Designing an antibody against a core-binding (CB) domain-containing protein from Gammaproteobacteria

Target: MVESEFEYIEFLVQGGLQNNSAYSYGRYLEAVSRHLDINLNRSTVASDRQVREILARLSETNLAERYKNNCGTALRAYLRFLGQEQSEFRYPEEISNPGNFVEGAIKQITVNSYERDRKARNKAIEIHGLNCFVCTMNFEKIYGEIGIGFIHVHHLIPLHTIDNTYQVNPEKDLVPICPNCHAMLHRSNKPPTIEQLKDAMRKQKSI

Starting antibody Fv, with heavy (HC) and light (LC) chains each numbered sequentially: VH: QVQLQESGPGLVKPSETLSLTCTVSGSSLSYWMIHWVRQPPGKGLEGLGVIIGERLLFYNSALMSRVTISKDNSKSQVSLKMSSLTAADTAVYYCAREESPPSEMVWGQGTTVTVSS VL: DIQMTQSPSSLSASLGDRVTISCSASQGNDDDLNWYQQKPDGTVKLLIYYISSLASGVPSRFSGSGSGTDYTLTISSLQPEDIATYYCQQTLQLPVTFGGGTKLEIK

Predicted starting complex, target first:
Amino acid sequence: MVESEFEYIEFLVQGGLQNNSAYSYGRYLEAVSRHLDINLNRSTVASDRQVREILARLSETNLAERYKNNCGTALRAYLRFLGQEQSEFRYPEEISNPGNFVEGAIKQITVNSYERDRKARNKAIEIHGLNCFVCTMNFEKIYGEIGIGFIHVHHLIPLHTIDNTYQVNPEKDLVPICPNCHAMLHRSNKPPTIEQLKDAMRKQKSI
Amino acid sequence: QVQLQESGPGLVKPSETLSLTCTVSGSSLSYWMIHWVRQPPGKGLEGLGVIIGERLLFYNSALMSRVTISKDNSKSQVSLKMSSLTAADTAVYYCAREESPPSEMVWGQGTTVTVSS
Amino acid sequence: DIQMTQSPSSLSASLGDRVTISCSASQGNDDDLNWYQQKPDGTVKLLIYYISSLASGVPSRFSGSGSGTDYTLTISSLQPEDIATYYCQQTLQLPVTFGGGTKLEIK
Repeated sequence: MVESEFEYIEFLVQGGLQNNSAYSYGRYLEAVSRHLDINLNRSTVASDRQVREILARLSETNLAERYKNNCGTALRAYLRFLGQEQSEFRYPEEISNPGNFVEGAIKQITVNSYERDRKARNKAIEIHGLNCFVCTMNFEKIYGEIGIGFIHVHHLIPLHTIDNTYQVNPEKDLVPICPNCHAMLHRSNKPPTIEQLKDAMRKQKSI
Repeated sequence: QVQLQESGPGLVKPSETLSLTCTVSGSSLSYWMIHWVRQPPGKGLEGLGVIIGERLLFYNSALMSRVTISKDNSKSQVSLKMSSLTAADTAVYYCAREESPPSEMVWGQGTTVTVSS
Repeated sequence: DIQMTQSPSSLSASLGDRVTISCSASQGNDDDLNWYQQKPDGTVKLLIYYISSLASGVPSRFSGSGSGTDYTLTISSLQPEDIATYYCQQTLQLPVTFGGGTKLEIK
């Protein structure tokens, strides 16, 4: 049994993961629970040590290596969900195994996704700043010191449409987006464009 | 225990918008995955989309420009709207509730929709 | 999208026959495979989930097997009430997708 599975899926989408990938993460947690005959909850998934022990048991199964790797990624994300601590922040663009999560994701891009996404993210922030492209909010201005450097980045070209030769251009492909606006873009696989979301906000401001 | 019942207009005209409702009864689970699935005459099953929990949505990419799924918790209902109907949209429409674990679907009885002038 | 390919598309068999239906996924699906029975009146019932687990109330003559991308539904001794169309389904990734169906008829 996987405790709070739907809340976990929502947490992943709020963190910027596409909804179809978040769905698959839930499936991988169910696989861990089923193959190891264990419940996944706050008591069994409470520390990095417990996660490593679960993954060591999973490595002893005859499951495909790609499947086991995806289970590991989902389980580490579940640890962070249950703890809801930000000690090691992970951006949605840092997903490591797209072949099992997101159709059309390029395997070459995901091999170094955490490093390249962080470098591309940092470059995009250097170019565009820290104000949300939709609502213009700035976390440092609102929250002070705790908000320094905090923003999500949004990939304007859906990753599942990019072939394996495409190089991410931080200036034109990535924009800073606050978590609220970012979540609005990921509520479905039929998201509004940035301009449509801006227009929706403008219309709500009129009486 | 858990039961699903589709309802809708039966007959609609081309170019109009289809509105279907799935009423869910039984246990009061707050977070469900509700699928819409259709079957044209003599053909197989085609998933149209899913609502996960309160408002997470995924649509079949071939139909996403025409399909909208929404949820009304006060009525225990999930709705499907499909615009720009053609005769090719004639089908039996099902809603199905996905549970976890195990991953299974509990199906409604289906409702027949005919698109004809 | 994961495509599900089902064969045969139709099948005639005699009462008491052993019947097998095949399903393959376009990419690794491992455990997230279900089988459904659709009766001629259109009602859809889950038969098997996670490749080989029988759903509640399903007769023991139904069984499932497979791994990776290749799966099989077996009816050990065909009964008159088994006249139906059978579908496999993957639930690993959205969109969830179905095989094309196998229409089973009694000779």

All structures and effects described here are computed predictions, and real binding may differ.

In CDR-L1, LC D30 rests against target Y67, while LC L92 in CDR-L3 touches Y28 and hydrogen-bonds to S24 through its backbone. Does LC D30Y/L92W bind more tightly than the starting design? Prediction: No, binding is weaker. The tyrosine still meets Y67, and the tryptophan lies against S24, R27 and Y28 without the hydrogen bond. Extra bulk may be a poor substitute for that bond.

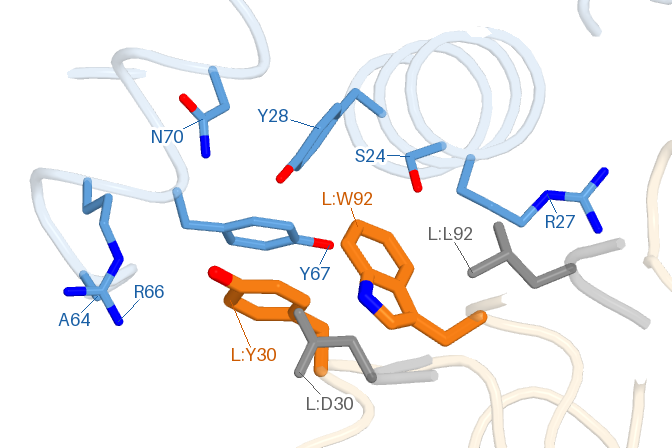
LC D30Y/L92W near target S24, R27, Y28 and Y67, with old side chains gray, new ones orange and target residues blue. The close-ups each come from a single predicted structure, whose polar contacts are dashed; the description keeps to bonds found in a majority of the models.

In CDR-H2, HC I52 touches target F6 and HC F58 touches N19, N20 and N189; HC S103 in CDR-H3 hydrogen-bonds to R27. Is binding preserved with HC I52L/F58E/S103D? Prediction: No, it is reduced. The leucine reaches F6 and I9, but the glutamate only grazes N19, the aspartate finds no stable partner and the antibody shifts. The two new acids may cost more contact than the leucine adds.

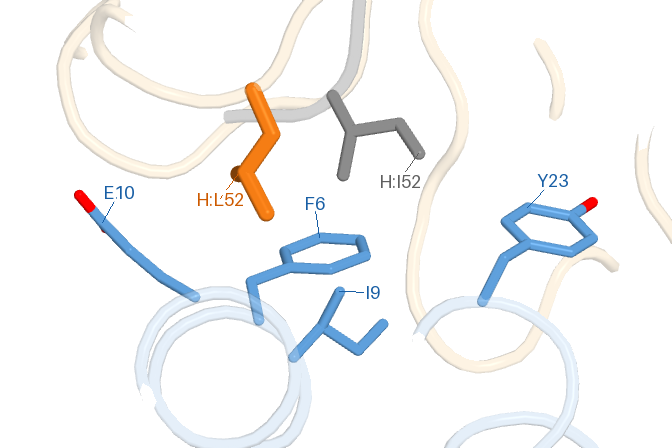
HC I52L beside target F6, I9, E10 and Y23.

HC M33 in CDR-H1 sits against target F6 and Y23, and HC L56 in CDR-H2 against I9, E10 and V13. Is binding lost with HC M33I/L56Y? Prediction: Yes, binding declines. The isoleucine makes no lasting contact, the tyrosine keeps only V13, and hydrogen bonds to R27 and Y23 disappear elsewhere. Branched isoleucine may lack methionine's reach.

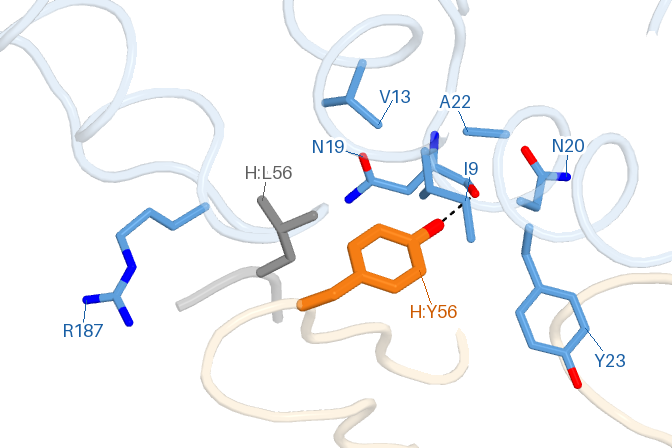
HC L56Y near target I9, V13 and N19.

HC L56 covers target I9, E10 and V13, and LC L92 meets S24 and Y28. Is binding enhanced by HC L56S/LC L92I? Prediction: No, it is greatly diminished. No reliable pose emerges, so new contacts cannot be read. Disturbing two separate patches at once may be too much.

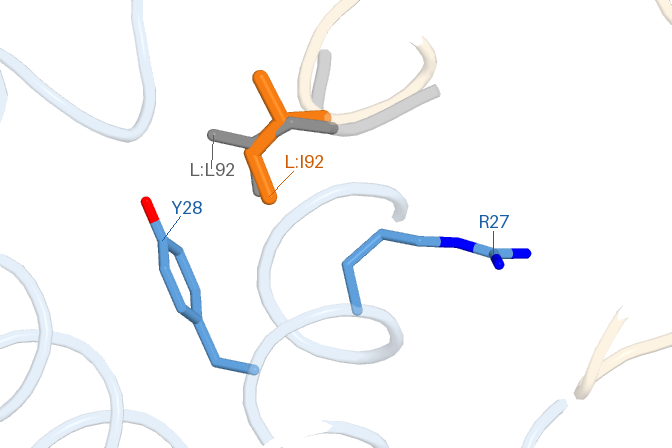
LC L92I, laid onto the earlier pose, beside target R27 and Y28.

HC L57 in CDR-H2 touches target S188 and makes backbone hydrogen bonds to N19, R187 and N189. LC D31 in CDR-L1 forms a salt bridge with R34 and a hydrogen bond with H35. Would swapping in HC L57F/LC D31E be an upgrade? Prediction: Yes, an upgrade, and both replacements are carried forward. The pose shifts, leaving the phenylalanine without a consistent contact here. The glutamate keeps both polar links and adds a hydrogen bond to Y67, so its extra length plausibly helps, although it is not tested alone.

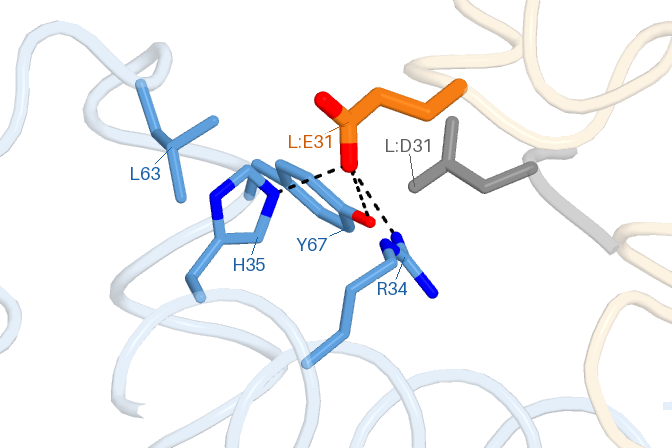
LC D31E among target R34, H35, L63 and Y67.

HC S100 in CDR-H3 hydrogen-bonds to target E30, and LC G28 in CDR-L1 brushes R66. Does HC S100R/LC G28P bind more tightly than the best design so far? Prediction: Yes, it binds more tightly, and both replacements stay. The arginine forms salt bridges with E5 and E30, despite the like charge of nearby R27. The proline still only brushes R66. Charge pairing, a stiffer loop or both could account for the gain.

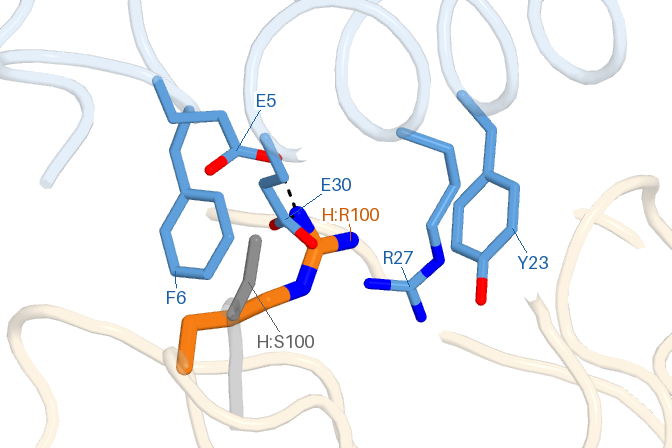
HC S100R near target E5, R27 and E30, with the old binder laid onto the new pose.

HC R100 now bridges target E5 and E30. In CDR-L1, LC Q27 skims target G99 and F101, and LC D32 touches target R27. Is binding preserved with HC R100N/LC Q27W/D32W? Prediction: Yes, essentially preserved, and the best design so far stands. The asparagine gives up both salt bridges, and LC W27 only grazes R66. LC W32 lies against R27 and E30 and hydrogen-bonds to Y67, while HC R55 pairs with E10. These gains may offset the loss.

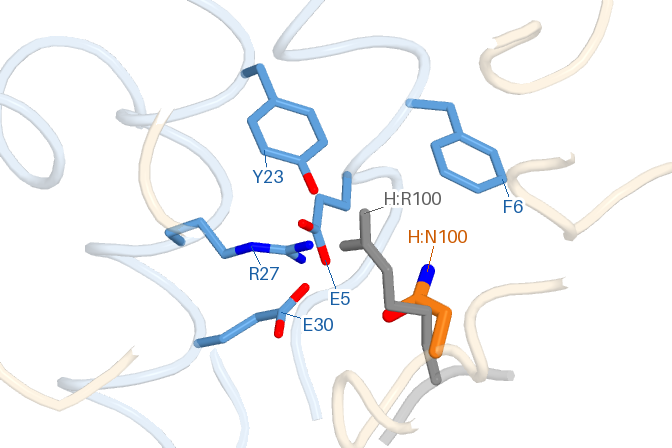
HC R100N near target E5, R27 and E30.

HC Y31 in CDR-H1 touches target F6, while HC Y59 in CDR-H2 touches K190 and makes a backbone hydrogen bond to N189. Is binding lost with HC Y31F/Y59F? Prediction: No, it is preserved, though neither replacement is adopted. HC F31 still meets F6, and HC F59 loses its contacts. Neither hydroxyl appears essential.

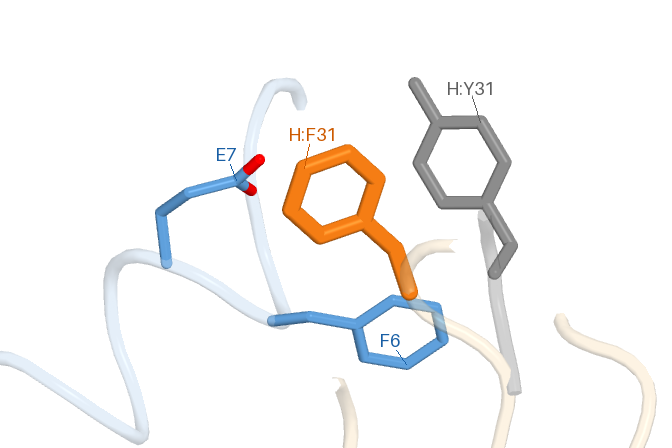
HC Y31F beside target F6 and E7.

In CDR-H2, HC E54 just reaches target E10, and HC Y59 meets N189 and K190. Is binding enhanced by HC E54D/Y59D? Prediction: No, it is essentially unaltered, so the pair is set aside. Neither aspartate holds a contact, while HC F57 settles against V13 and N19. The N189 and K190 edge again looks dispensable.

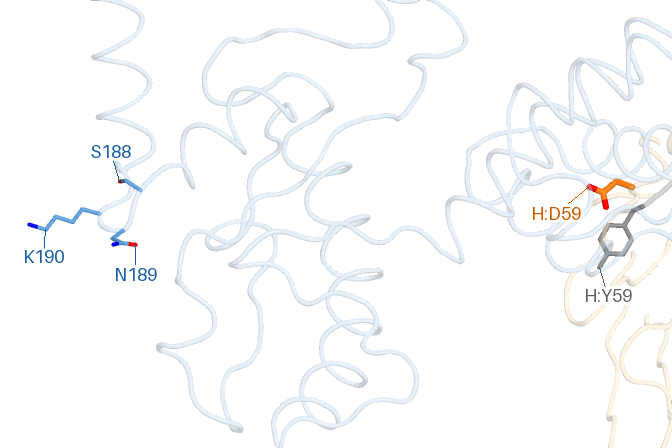
HC Y59D near target S188, N189 and K190.

HC M33 touches target F6 and Y23, HC S103 hydrogen-bonds to R27 and E30, and LC Y50 in CDR-L2 lies against R34 and hydrogen-bonds to it. Would HC M33D/S103D/LC Y50K be an upgrade? Prediction: No, a large downgrade. HC D33 scarcely reaches F6, Y23 or R27, and HC D103 again has no stable partner. The lysine pairs with E30 but loses the bond to R34, whose charge it shares. Poor reach and repulsion may both contribute.

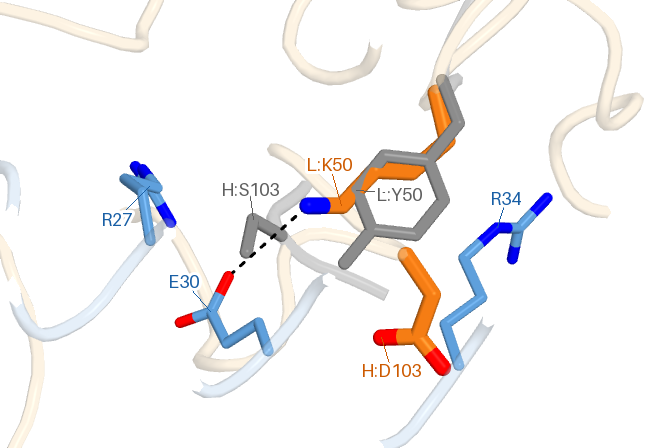
LC Y50K and HC S103D near target R27, E30 and R34.

HC M33 rests on target F6 and Y23, and LC P28 brushes R66. Does HC M33Y/LC P28F bind more tightly than the best design so far? Prediction: No, binding is essentially unchanged, and neither is kept. The tyrosine retains both contacts and hydrogen-bonds to E5 and R27, while the phenylalanine meets A64 and R66. However, HC R100 loses E5 and HC S103 loses R27, suggesting that the new bonds merely displace old ones.

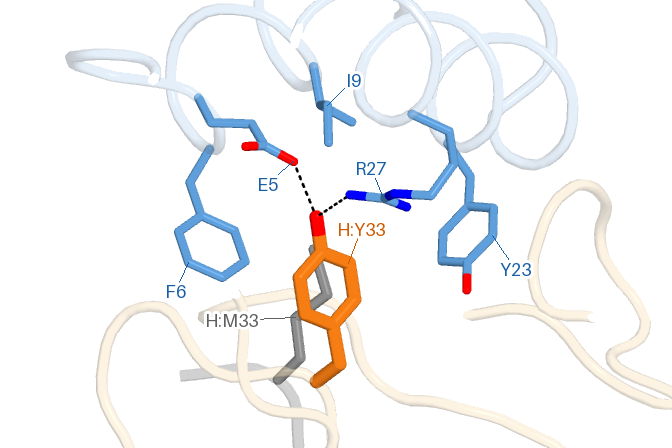
HC M33Y among target E5, F6, Y23 and R27.

In CDR-H2, HC R55 skims target E10 and R187, HC L56 covers I9, E10 and V13, and HC F58 touches N20 and N189. Is binding preserved with HC R55T/L56I/F58V? Prediction: Yes, essentially preserved, with nothing carried forward. The threonine only grazes E10 and V13, and the other two lose their contacts. HC F57 now lies against V13 and N19, and HC I52 against F6, so neighbors may compensate.

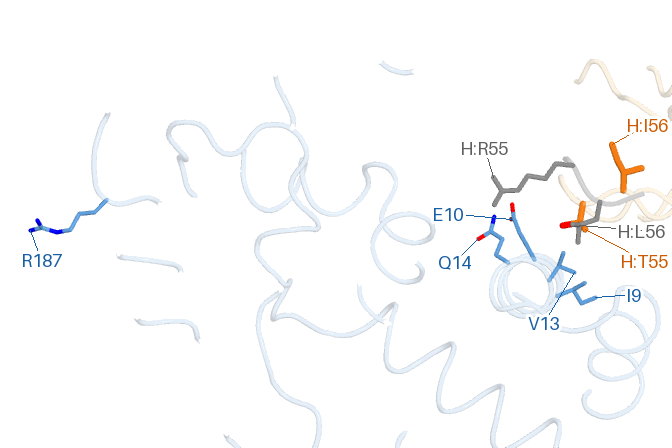
HC R55T/L56I near target I9, E10, V13 and R187.

HC E98 in CDR-H3 hydrogen-bonds to target Y23 and forms a salt bridge with R27, while LC V96 in CDR-L3 just reaches Y23. Is binding lost with HC E98F/LC V96F? Prediction: No, it is preserved, and the best design so far remains. HC F98 makes no lasting contact, but LC F96 rests against Y23. Added nonpolar contact may balance the lost polar bonds.

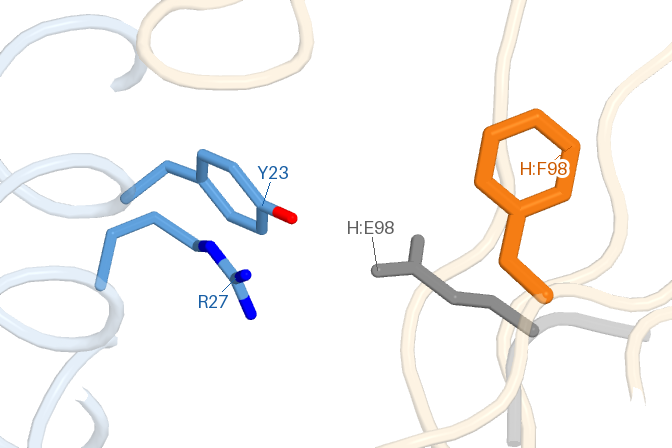
HC E98F near target Y23 and R27.

In this comparison, the HC F57 backbone hydrogen-bonds to target N19, R187 and N189. HC R100 bridges E5 and E30, and LC E31 links R34, H35 and Y67. Is binding enhanced by HC F57T/R100F/LC E31D? Prediction: No, it is greatly diminished. The pose shifts, the threonine keeps only N19, and the phenylalanine lies on E5 and F6 without salt bridges. The shorter aspartate holds R34 and H35 but misses Y67. Losing HC R100 was tolerated earlier alongside new contacts, so the combined losses are the likelier cause.

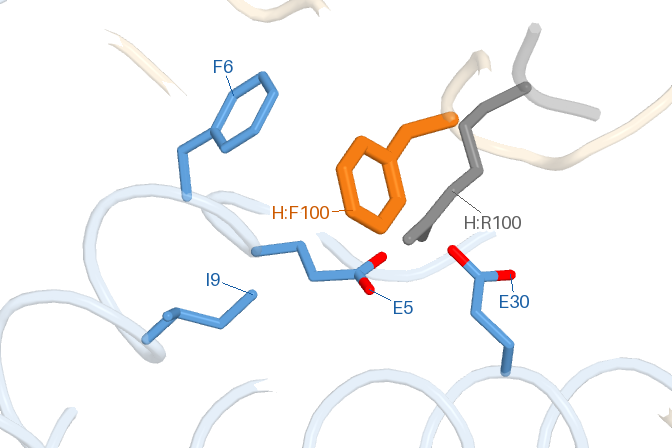
HC R100F near target E5, F6 and E30, with the old binder laid onto the new pose.

HC M33 touches target F6 and Y23, LC S53 in CDR-L2 has no stable contact, and LC V96 grazes Y23. Would HC M33E/LC S53N/V96I be an upgrade? Prediction: Yes, an upgrade, and all three are kept. The glutamate lies against Y23 and hydrogen-bonds to it, the isoleucine also meets Y23, and HC I52 takes over F6. The asparagine remains out of contact. A closer fit around Y23 is a plausible reason, though no replacement is isolated.

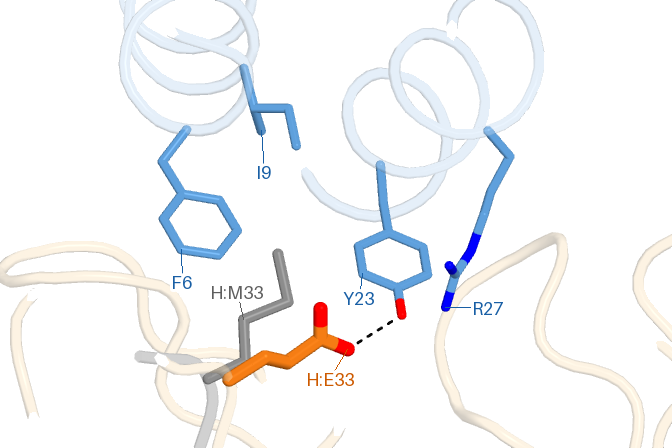
HC M33E near target F6, I9, Y23 and R27.

The best design overall combines HC M33E/L57F/S100R with LC G28P/D31E/S53N/V96I. Its modelled interface is confident, and it is predicted to bind far better than the start.

Final sequence: VH: QVQLQESGPGLVKPSETLSLTCTVSGSSLSYWEIHWVRQPPGKGLEGLGVIIGERLFFYNSALMSRVTISKDNSKSQVSLKMSSLTAADTAVYYCAREERPPSEMVWGQGTTVTVSS VL: DIQMTQSPSSLSASLGDRVTISCSASQPNDEDLNWYQQKPDGTVKLLIYYISNLASGVPSRFSGSGSGTDYTLTISSLQPEDIATYYCQQTLQLPITFGGGTKLEIK

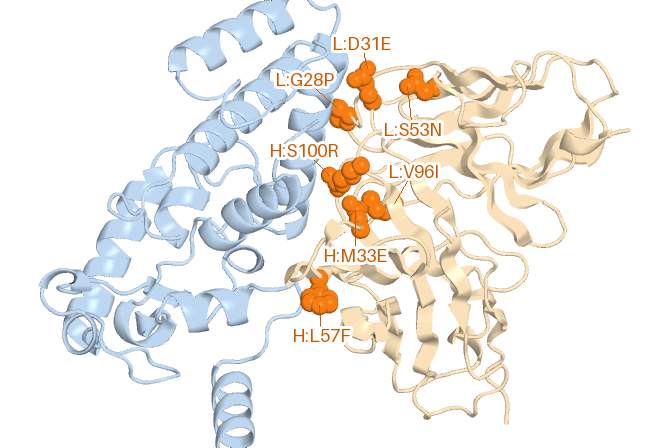
The final complex, with the target pale blue, the binder pale orange and side chains that differ from the start as orange spheres.

The predictions favor a binder that surrounds target Y23, although every lesson here comes from grouped replacements. HC 33 needs enough reach to meet that ring, as glutamate, methionine and tyrosine do, with a nonpolar partner such as isoleucine at LC 96. HC I52 and L56 supply nonpolar cover for target F6 and I9, and LC L92 for Y28.

Around this center, the predictions favor complementary polar groups: arginine at HC 100 for target E5 and E30, glutamate at LC 31 for R34, H35 and Y67, tyrosine at LC 50 for R34, and serine at HC 103 for R27. HC E98 also pairs with R27, but it appears replaceable, as do HC Y59's contacts.

Replacements to avoid, judging by the predicted declines they accompany, are isoleucine or aspartate at HC 33, aspartate at HC 103, serine or tyrosine at HC 56, glutamate at HC 58, phenylalanine at HC 100, lysine at LC 50, and tryptophan or isoleucine at LC 92.